The starting design is a nanobody modelled against bacterial large ribosomal subunit protein bL21, lying across several of its strands. The structures and binding effects described here are computed predictions, not experimental findings.

Target: MSYAIIETGGKQYRVEVGRFYDVELLEAEPDSKLTIDKVLFANLDGDISIGQPIVDNASVEVTVLRHLKAKKVIVYKMRPKKKTRRKNGHRQPLSRIMVEAINLSGKAA

Starting nanobody: EVQLVESGGGVVQPGGSLRLSCVASRILGEDNFMAWYRQTPGNQRDWLATISYEGRKFYADSVKGRFTVSRDNAKNTVYLQMNSLRPEDTALYYCRDDIRDYWGQGTLVTVSS

The predicted pose of the binder on its target:
Amino acid sequence: MSYAIIETGGKQYRVEVGRFYDVELLEAEPDSKLTIDKVLFANLDGDISIGQPIVDNASVEVTVLRHLKAKKVIVYKMRPKKKTRRKNGHRQPLSRIMVEAINLSGKAA
Amino acid sequence: EVQLVESGGGVVQPGGSLRLSCVASRILGEDNFMAWYRQTPGNQRDWLATISYEGRKFYADSVKGRFTVSRDNAKNTVYLQMNSLRPEDTALYYCRDDIRDYWGQGTLVTVSS
């Protein structure tokens, strides 16, 4: 029920504590802990915070698990042209993160 | 489809220990994460622990130091070792397959004298 919407790498992700997500590649090394401050929306067990555009008092703590590439898209082209300029197998670089906490520091109420 | 079956719940005295098991009906993939949650009446399910296929472990602060998650990939089984149990740990305990978002039916743990 509790979740946040974060922005990283120009994309938005709905995240819950205790789950992992593959996001646009992060610069941090594997096993690094990061705090993501670009929180657009948070719902902490019914306590809703809406960003304008960012929720000022919110953060999401993550651990970077590893870097990976998205699954390769296999093109079934069967005519081996003698000159192939474009290679099959474009794979988007990603980082797998584990969401460990969603914090809302303004929640003293 | 994946079916998850929890077992190992029961009645235990405060300070006691239990080991829960969660058996998956099919082979879990190498990117699989398995998690444990618990639920008390009138409340949402609370996350307790997550374990990666490779054995990387993550814990909620409320159970860190008392609970240990582990897995035996050859048996498609995930375990939750619960030590130093308290009455507040009384709950229905669930495992979850994070990739496919499946839940087991739960196993009841009661901590009381």

Numbering runs sequentially along each chain, not by an antibody scheme. The binder's F33, W47, T50 and F58 cover a largely nonpolar patch including target V17, F20, L65 and M98, while CDR3 lies against target R19 and F20. Salt bridges join binder D31 to target R66 and R96, binder R56 to target D31, binder R96 to target E16, and binder D98 to target R19. Both chains have a D31 and an R96. Mutations always refer to the binder.

## Positions 58 and 101

Does F58Y+D101T help, hurt or do neither? It is predicted to hurt badly, leaving no reliable pose. In the starting design, F58 in CDR2 rests on target T63, L65 and M98, while D101 in CDR3 only grazes target R19. A hydroxyl may suit that greasy patch poorly, but the lost charge could also matter.

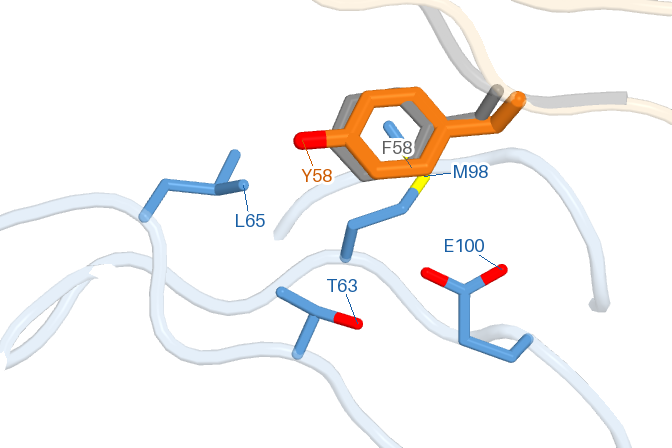
F58Y beside target T63, L65, M98 and E100, with the old side chain gray, the new one orange and target residues blue. Here and below, any dashes link polar atoms that lie close in one sampled model; only those that persist from model to model count as bonds in the text.

## Positions 100 and 101

Would you expect R100L+D101W to help engagement? Yes, the prediction improves, and this variant becomes the current lead. In CDR3, R100 makes no lasting contact, whereas L100 brushes target R19; W101 gives up the aspartate's light touch there. Binder T50 and S52 gain contact with target F20, although binder D98 loses its salt bridge to R19. Removing a positive charge near that arginine may help, but neither mutation is isolated.

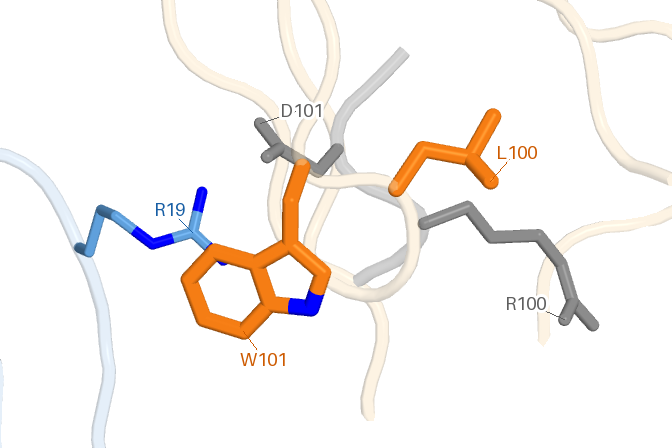
R100L and D101W near target R19.

## Position 57

What is your verdict on K57T: tighter, looser or the same? Predicted binding is about the same, and the mutation is not kept. Neither lysine nor threonine holds a contact with the target, so this CDR2 position seems to contribute little.

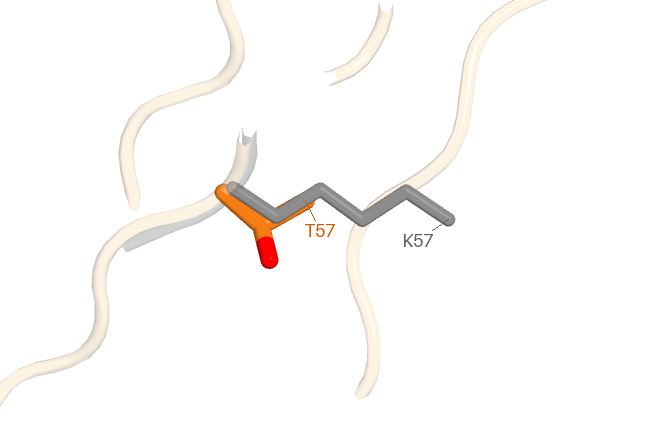
K57T, with no target residue close enough to be drawn.

## Positions 56 and 101

Is R56K+W101D affinity-enhancing, affinity-reducing or neutral? It is predicted to reduce affinity, so the current lead stays. In CDR2, K56 retains the arginine's salt bridge to target D31, and D101 again grazes target R19. Elsewhere, binder Y37 loses a hydrogen bond to the backbone of target V17, and binder T50 leaves target F20. Lysine may be an imperfect substitute, though either mutation could be responsible.

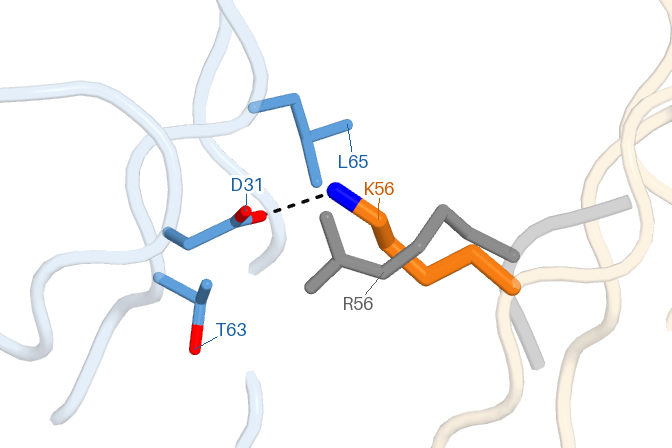
R56K beside target D31, T63 and L65.

## Position 96

Does R96K weaken binding? Yes, severely in the prediction, which finds no convincing placement. Binder R96 in CDR3 forms a salt bridge with target E16 despite the like charge of target R19 nearby. Lysine keeps the charge, so the arginine's reach and broad hydrogen-bonding head probably matter.

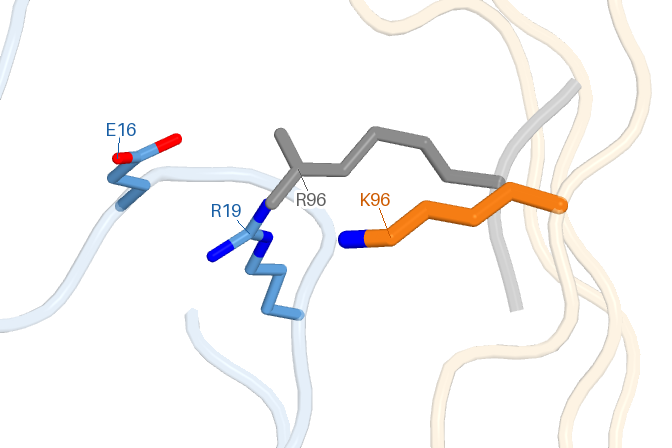
R96K beside target E16 and R19.

## Position 56

Does R56T reduce affinity? Yes, the predicted loss is large, and the binder has no dependable pose. Threonine is short and uncharged, so it cannot reproduce the salt bridge from binder R56 to target D31. That pairing looks like an anchor for CDR2.

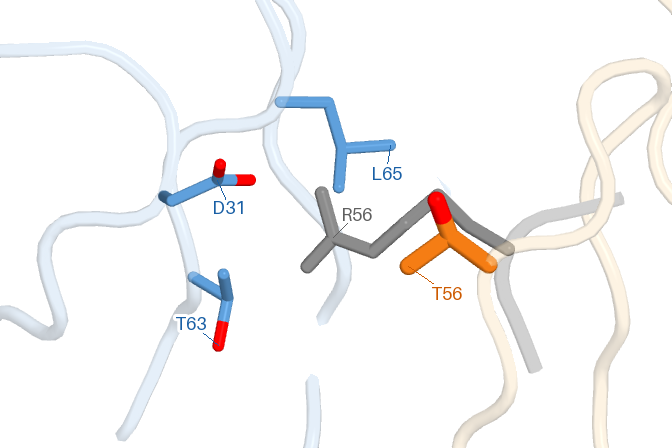
R56T beside target D31, T63 and L65.

## Position 33

How would you rate F33R: helpful, harmful or neutral? It is predicted to be very harmful, with no trustworthy complex. F33 in CDR1 lies against target R19 and F20. An arginine here would bring a bulky positive group toward R19, a plausible source of repulsion.

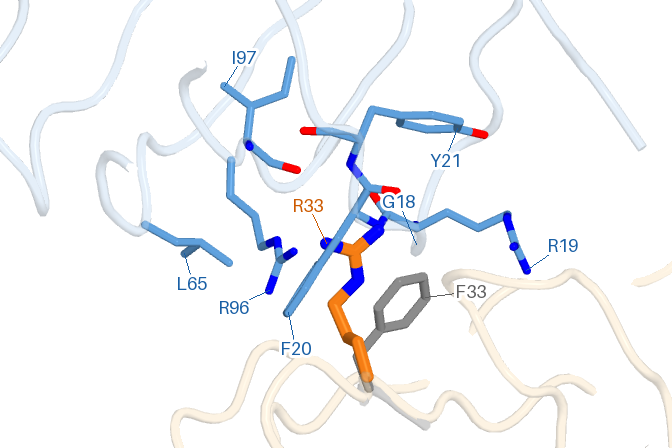
F33R laid onto the earlier design's pose, near target R19, F20, L65 and R96.

## Positions 33 and 101

Should F33G+W101D help the binder engage? Yes, it is predicted to help, and it becomes the current lead. G33 gives up the ring's packing and only skims target F20. D101, unlike the tryptophan, lies against target R19 and forms a salt bridge with it. Binder D98 also bridges to R19 and hydrogen-bonds to the backbone of F20. Removing the ring may let CDR3 settle closer, though the mutations arrive together.

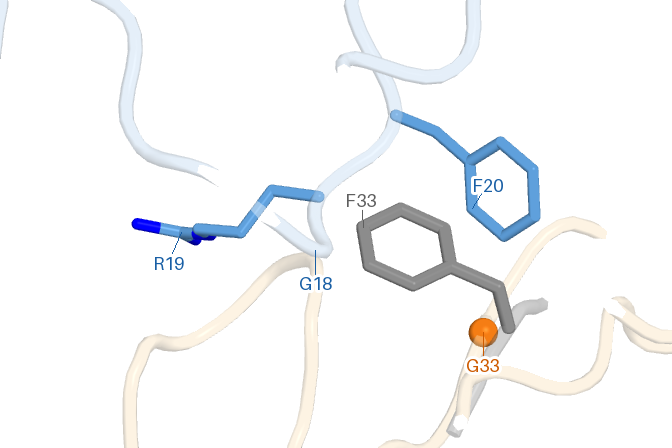
F33G beside target G18, R19 and F20.

## Positions 51 and 98

Is binding tighter, looser or unchanged with I51M+D98W? It is predicted to be much looser. M51 in CDR2 loses the isoleucine's faint contact with target F20. W98 in CDR3 spreads over target G18, R19 and F20, but gives up the salt bridge to R19 and the hydrogen bond to the F20 backbone. The indole may be too bulky here, although I51M could share the blame.

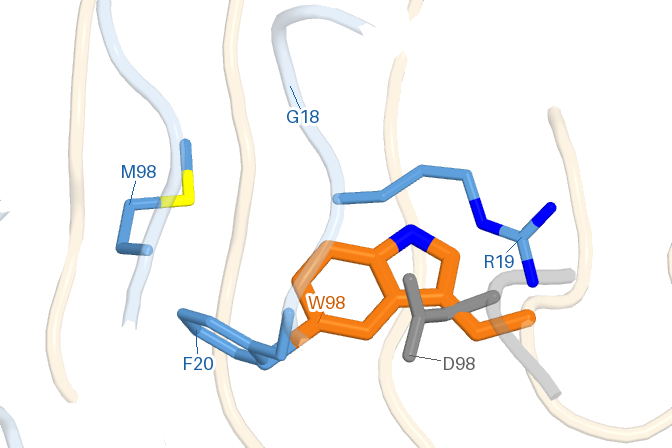
D98W beside target G18, R19, F20 and M98.

## Position 101

Would you classify D101W as enhancing, reducing or neutral? It reduces predicted affinity. D101 contacts target R19 and pairs with its charge, whereas tryptophan finds no stable partner. This isolates a benefit of aspartate when glycine occupies position 33. In the earlier F33 designs, D101 hardly reaches R19, which may explain why it could be replaced then.

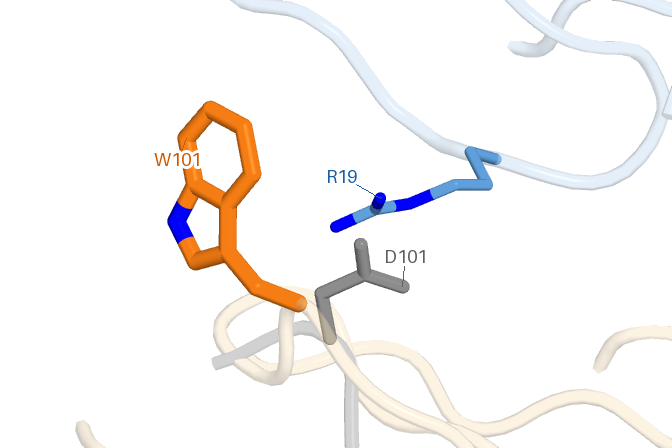
D101W near target R19.

## Positions 50 and 52

Does T50I+S52F weaken binding? Yes, the model predicts a steep loss and cannot place the binder with confidence. In CDR2, T50 hydrogen-bonds to the backbone of target G18 and touches target F20 and M98, while S52 also meets F20. Isoleucine lacks the hydroxyl, and phenylalanine may crowd F20. Either could unseat the loop.

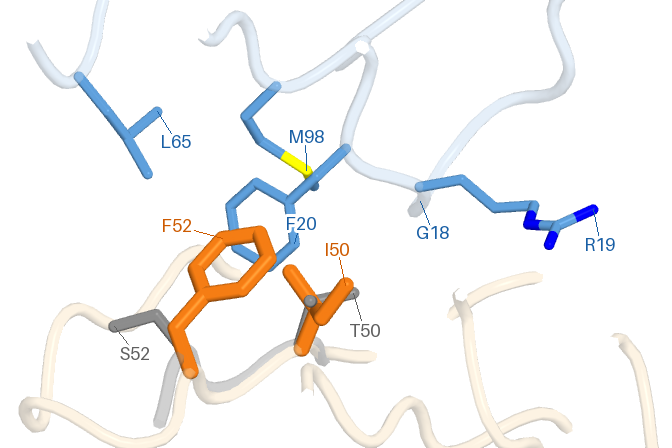
T50I and S52F laid onto the earlier design's pose, near target G18, F20, L65 and M98.

## Positions 50 and 96

Does T50K+R96K lower affinity? Yes, greatly in the prediction, with no credible pose. Lysine replaces the compact threonine bonded to the backbone of target G18, and also the arginine paired with target E16. Since R96K alone is enough to lose the pose in an earlier design, this says little about T50K.

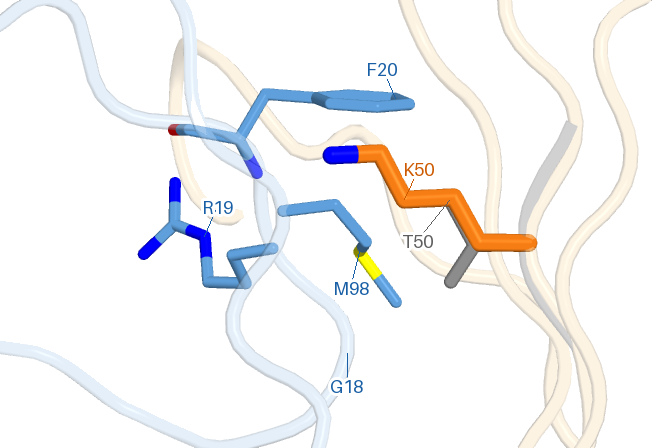
T50K laid onto the earlier design's pose, near target G18, R19, F20 and M98.

## Positions 58 and 96

Does F58W+R96F help, hurt or make no difference? It is predicted to hurt greatly. W58 keeps the contacts with target F20, L65 and M98, loses T63 and gains a hydrogen bond to target E100. F96 still touches target R19 but cannot form the salt bridge to E16. Framework Y37 and Q44 also lose hydrogen bonds to target V17 and S2. The missing arginine is a likely cause, though it is not isolated.

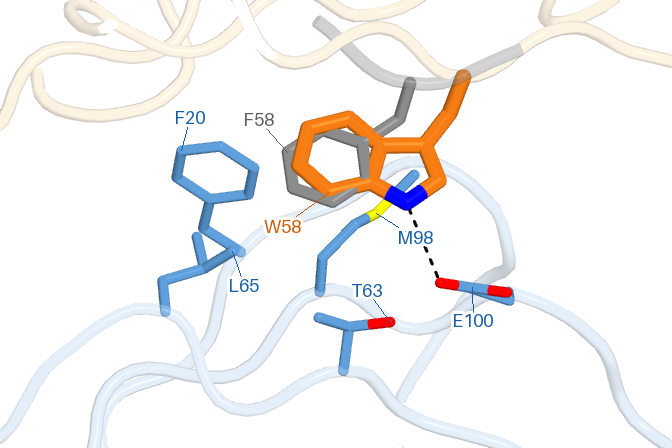
F58W beside target F20, T63, L65, M98 and E100.

## Position 98

Would you expect D98S to aid engagement? Yes, predicted binding improves, making this the current lead. Serine surrenders the salt bridge to target R19 but stays against target F20, with a hydrogen bond between their backbones. Binder I99 gains a backbone hydrogen bond to R19 and contact with F20, and binder D31 adds a backbone hydrogen bond to target R96. A smaller side chain seems to let CDR3 fit the strand better, outweighing the lost charge.

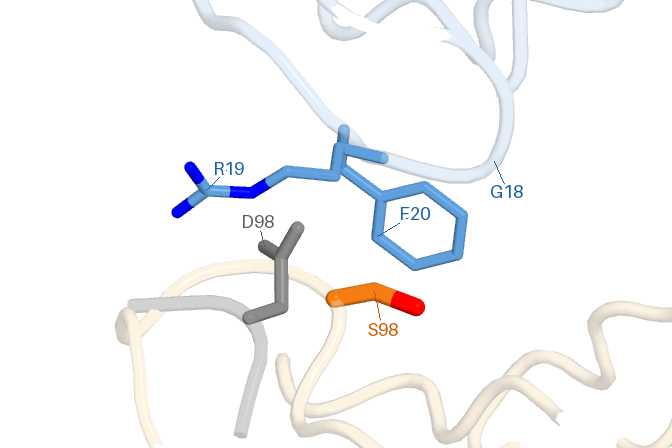
D98S beside target G18, R19 and F20.

## Positions 33 and 99

What is the verdict on G33F+I99L: tighter, looser or the same? Far looser, by prediction. The restored ring contacts target F20 and L65, but L99 in CDR3 only brushes target R19 and F20, losing the isoleucine's backbone hydrogen bond. Binder D31 also loses its salt bridge to target R66. The ring may displace the loops, or leucine may have the wrong shape.

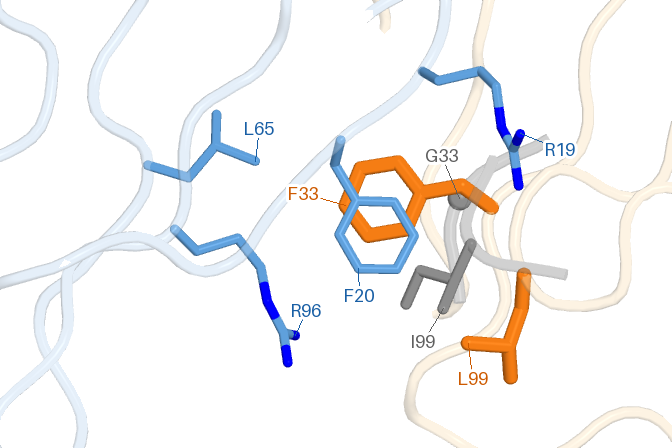
G33F and I99L near target R19, F20, L65 and R96.

## Positions 31 and 58

Does D31P+F58H enhance affinity, reduce it or leave it alone? It sharply reduces predicted affinity. Proline in CDR1 abandons the salt bridges to target R66 and R96 and scarcely meets the latter. H58 hydrogen-bonds to target E100 and stays on M98, but leaves T63 and L65. Both charge pairing and nonpolar cover suffer, and their costs cannot be separated.

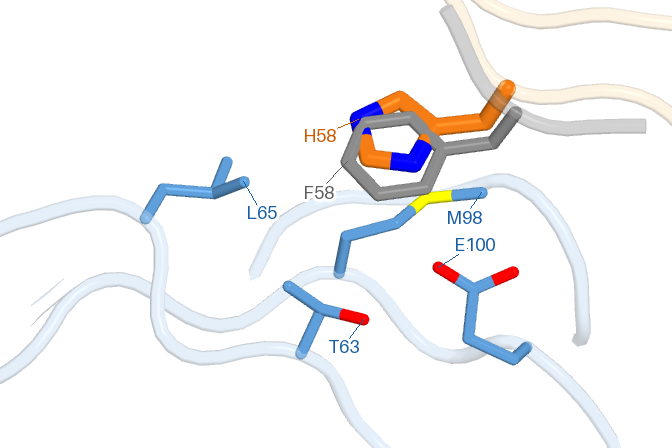
F58H beside target T63, L65, M98 and E100.

## Position 98 again

Does S98F weaken binding? Yes, by a wide predicted margin. F98 lies on target G18 and R19 and makes a backbone hydrogen bond to R19, but the serine's backbone pairing with target F20 disappears. Binder D31 also loses some contact with target R96. As the tryptophan variant suggests, a large ring here probably holds CDR3 away from the F20 backbone.

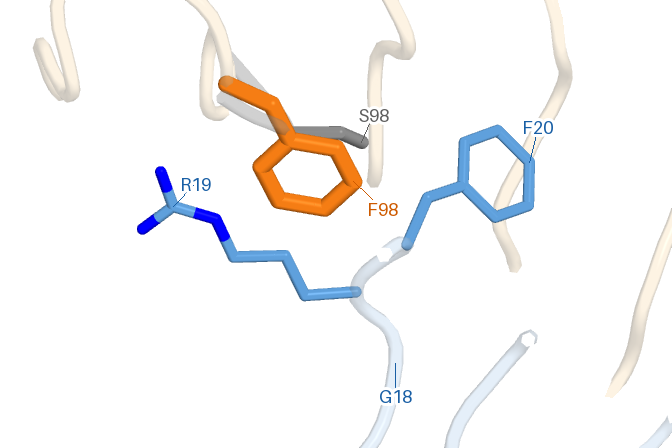
S98F beside target G18, R19 and F20, with the old binder laid onto the new pose.

## Positions 31 and 58 again

Does D31F+F58M reduce affinity? Yes, the predicted drop is large. F31 leans on target R96 but forms no salt bridge with it or R66. M58 touches target M98, V99 and E100 while leaving T63 and L65, and framework Y37 and Q44 lose backbone bonds to target V17 and S2. Added hydrophobic contact apparently cannot repay these losses, though neither mutation is tested alone.

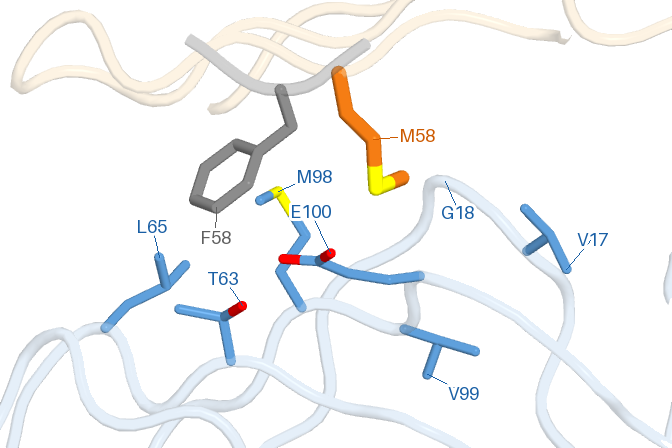
F58M near target T63, L65, M98, V99 and E100.

## What the target wants

The best design overall is the D98S variant, which carries F33G+D98S+R100L, with position 101 back at aspartate. It has a confidently modelled interface and is predicted to bind far better than the start.

Final nanobody: EVQLVESGGGVVQPGGSLRLSCVASRILGEDNGMAWYRQTPGNQRDWLATISYEGRKFYADSVKGRFTVSRDNAKNTVYLQMNSLRPEDTALYYCRDSILDYWGQGTLVTVSS

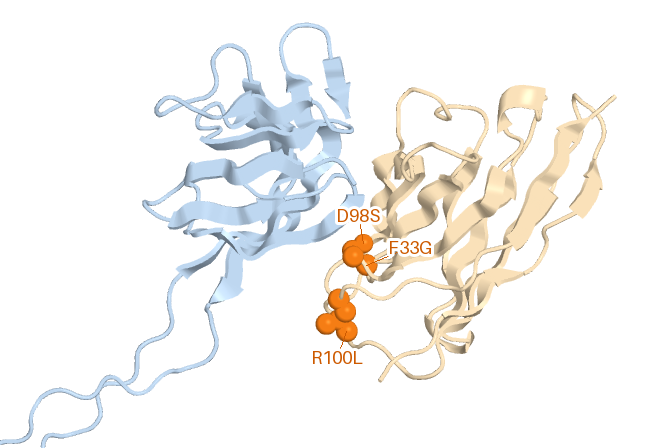
The final complex, with the target pale blue, the binder pale orange and side chains that differ from the start as orange spheres.

The predictions favor charges matched to the target's own: binder R56 for target D31, binder R96 for target E16 and, alongside G33, binder D101 for target R19. They also favor keeping binder D31 against target R66 and R96, F58 over target T63, L65 and M98, and the hydroxyl of T50 at the G18 backbone, although those positions change only in combinations. Framework Y37, Q44 and W47 add contacts around target M1, S2 and V17.

Along target R19 and F20, the predictions favor a close backbone fit, with a small serine at binder position 98, I99 beside it and, less certainly, glycine at 33. They disfavor large aromatics at 98, arginine at 33, threonine at 56 and even lysine at 96.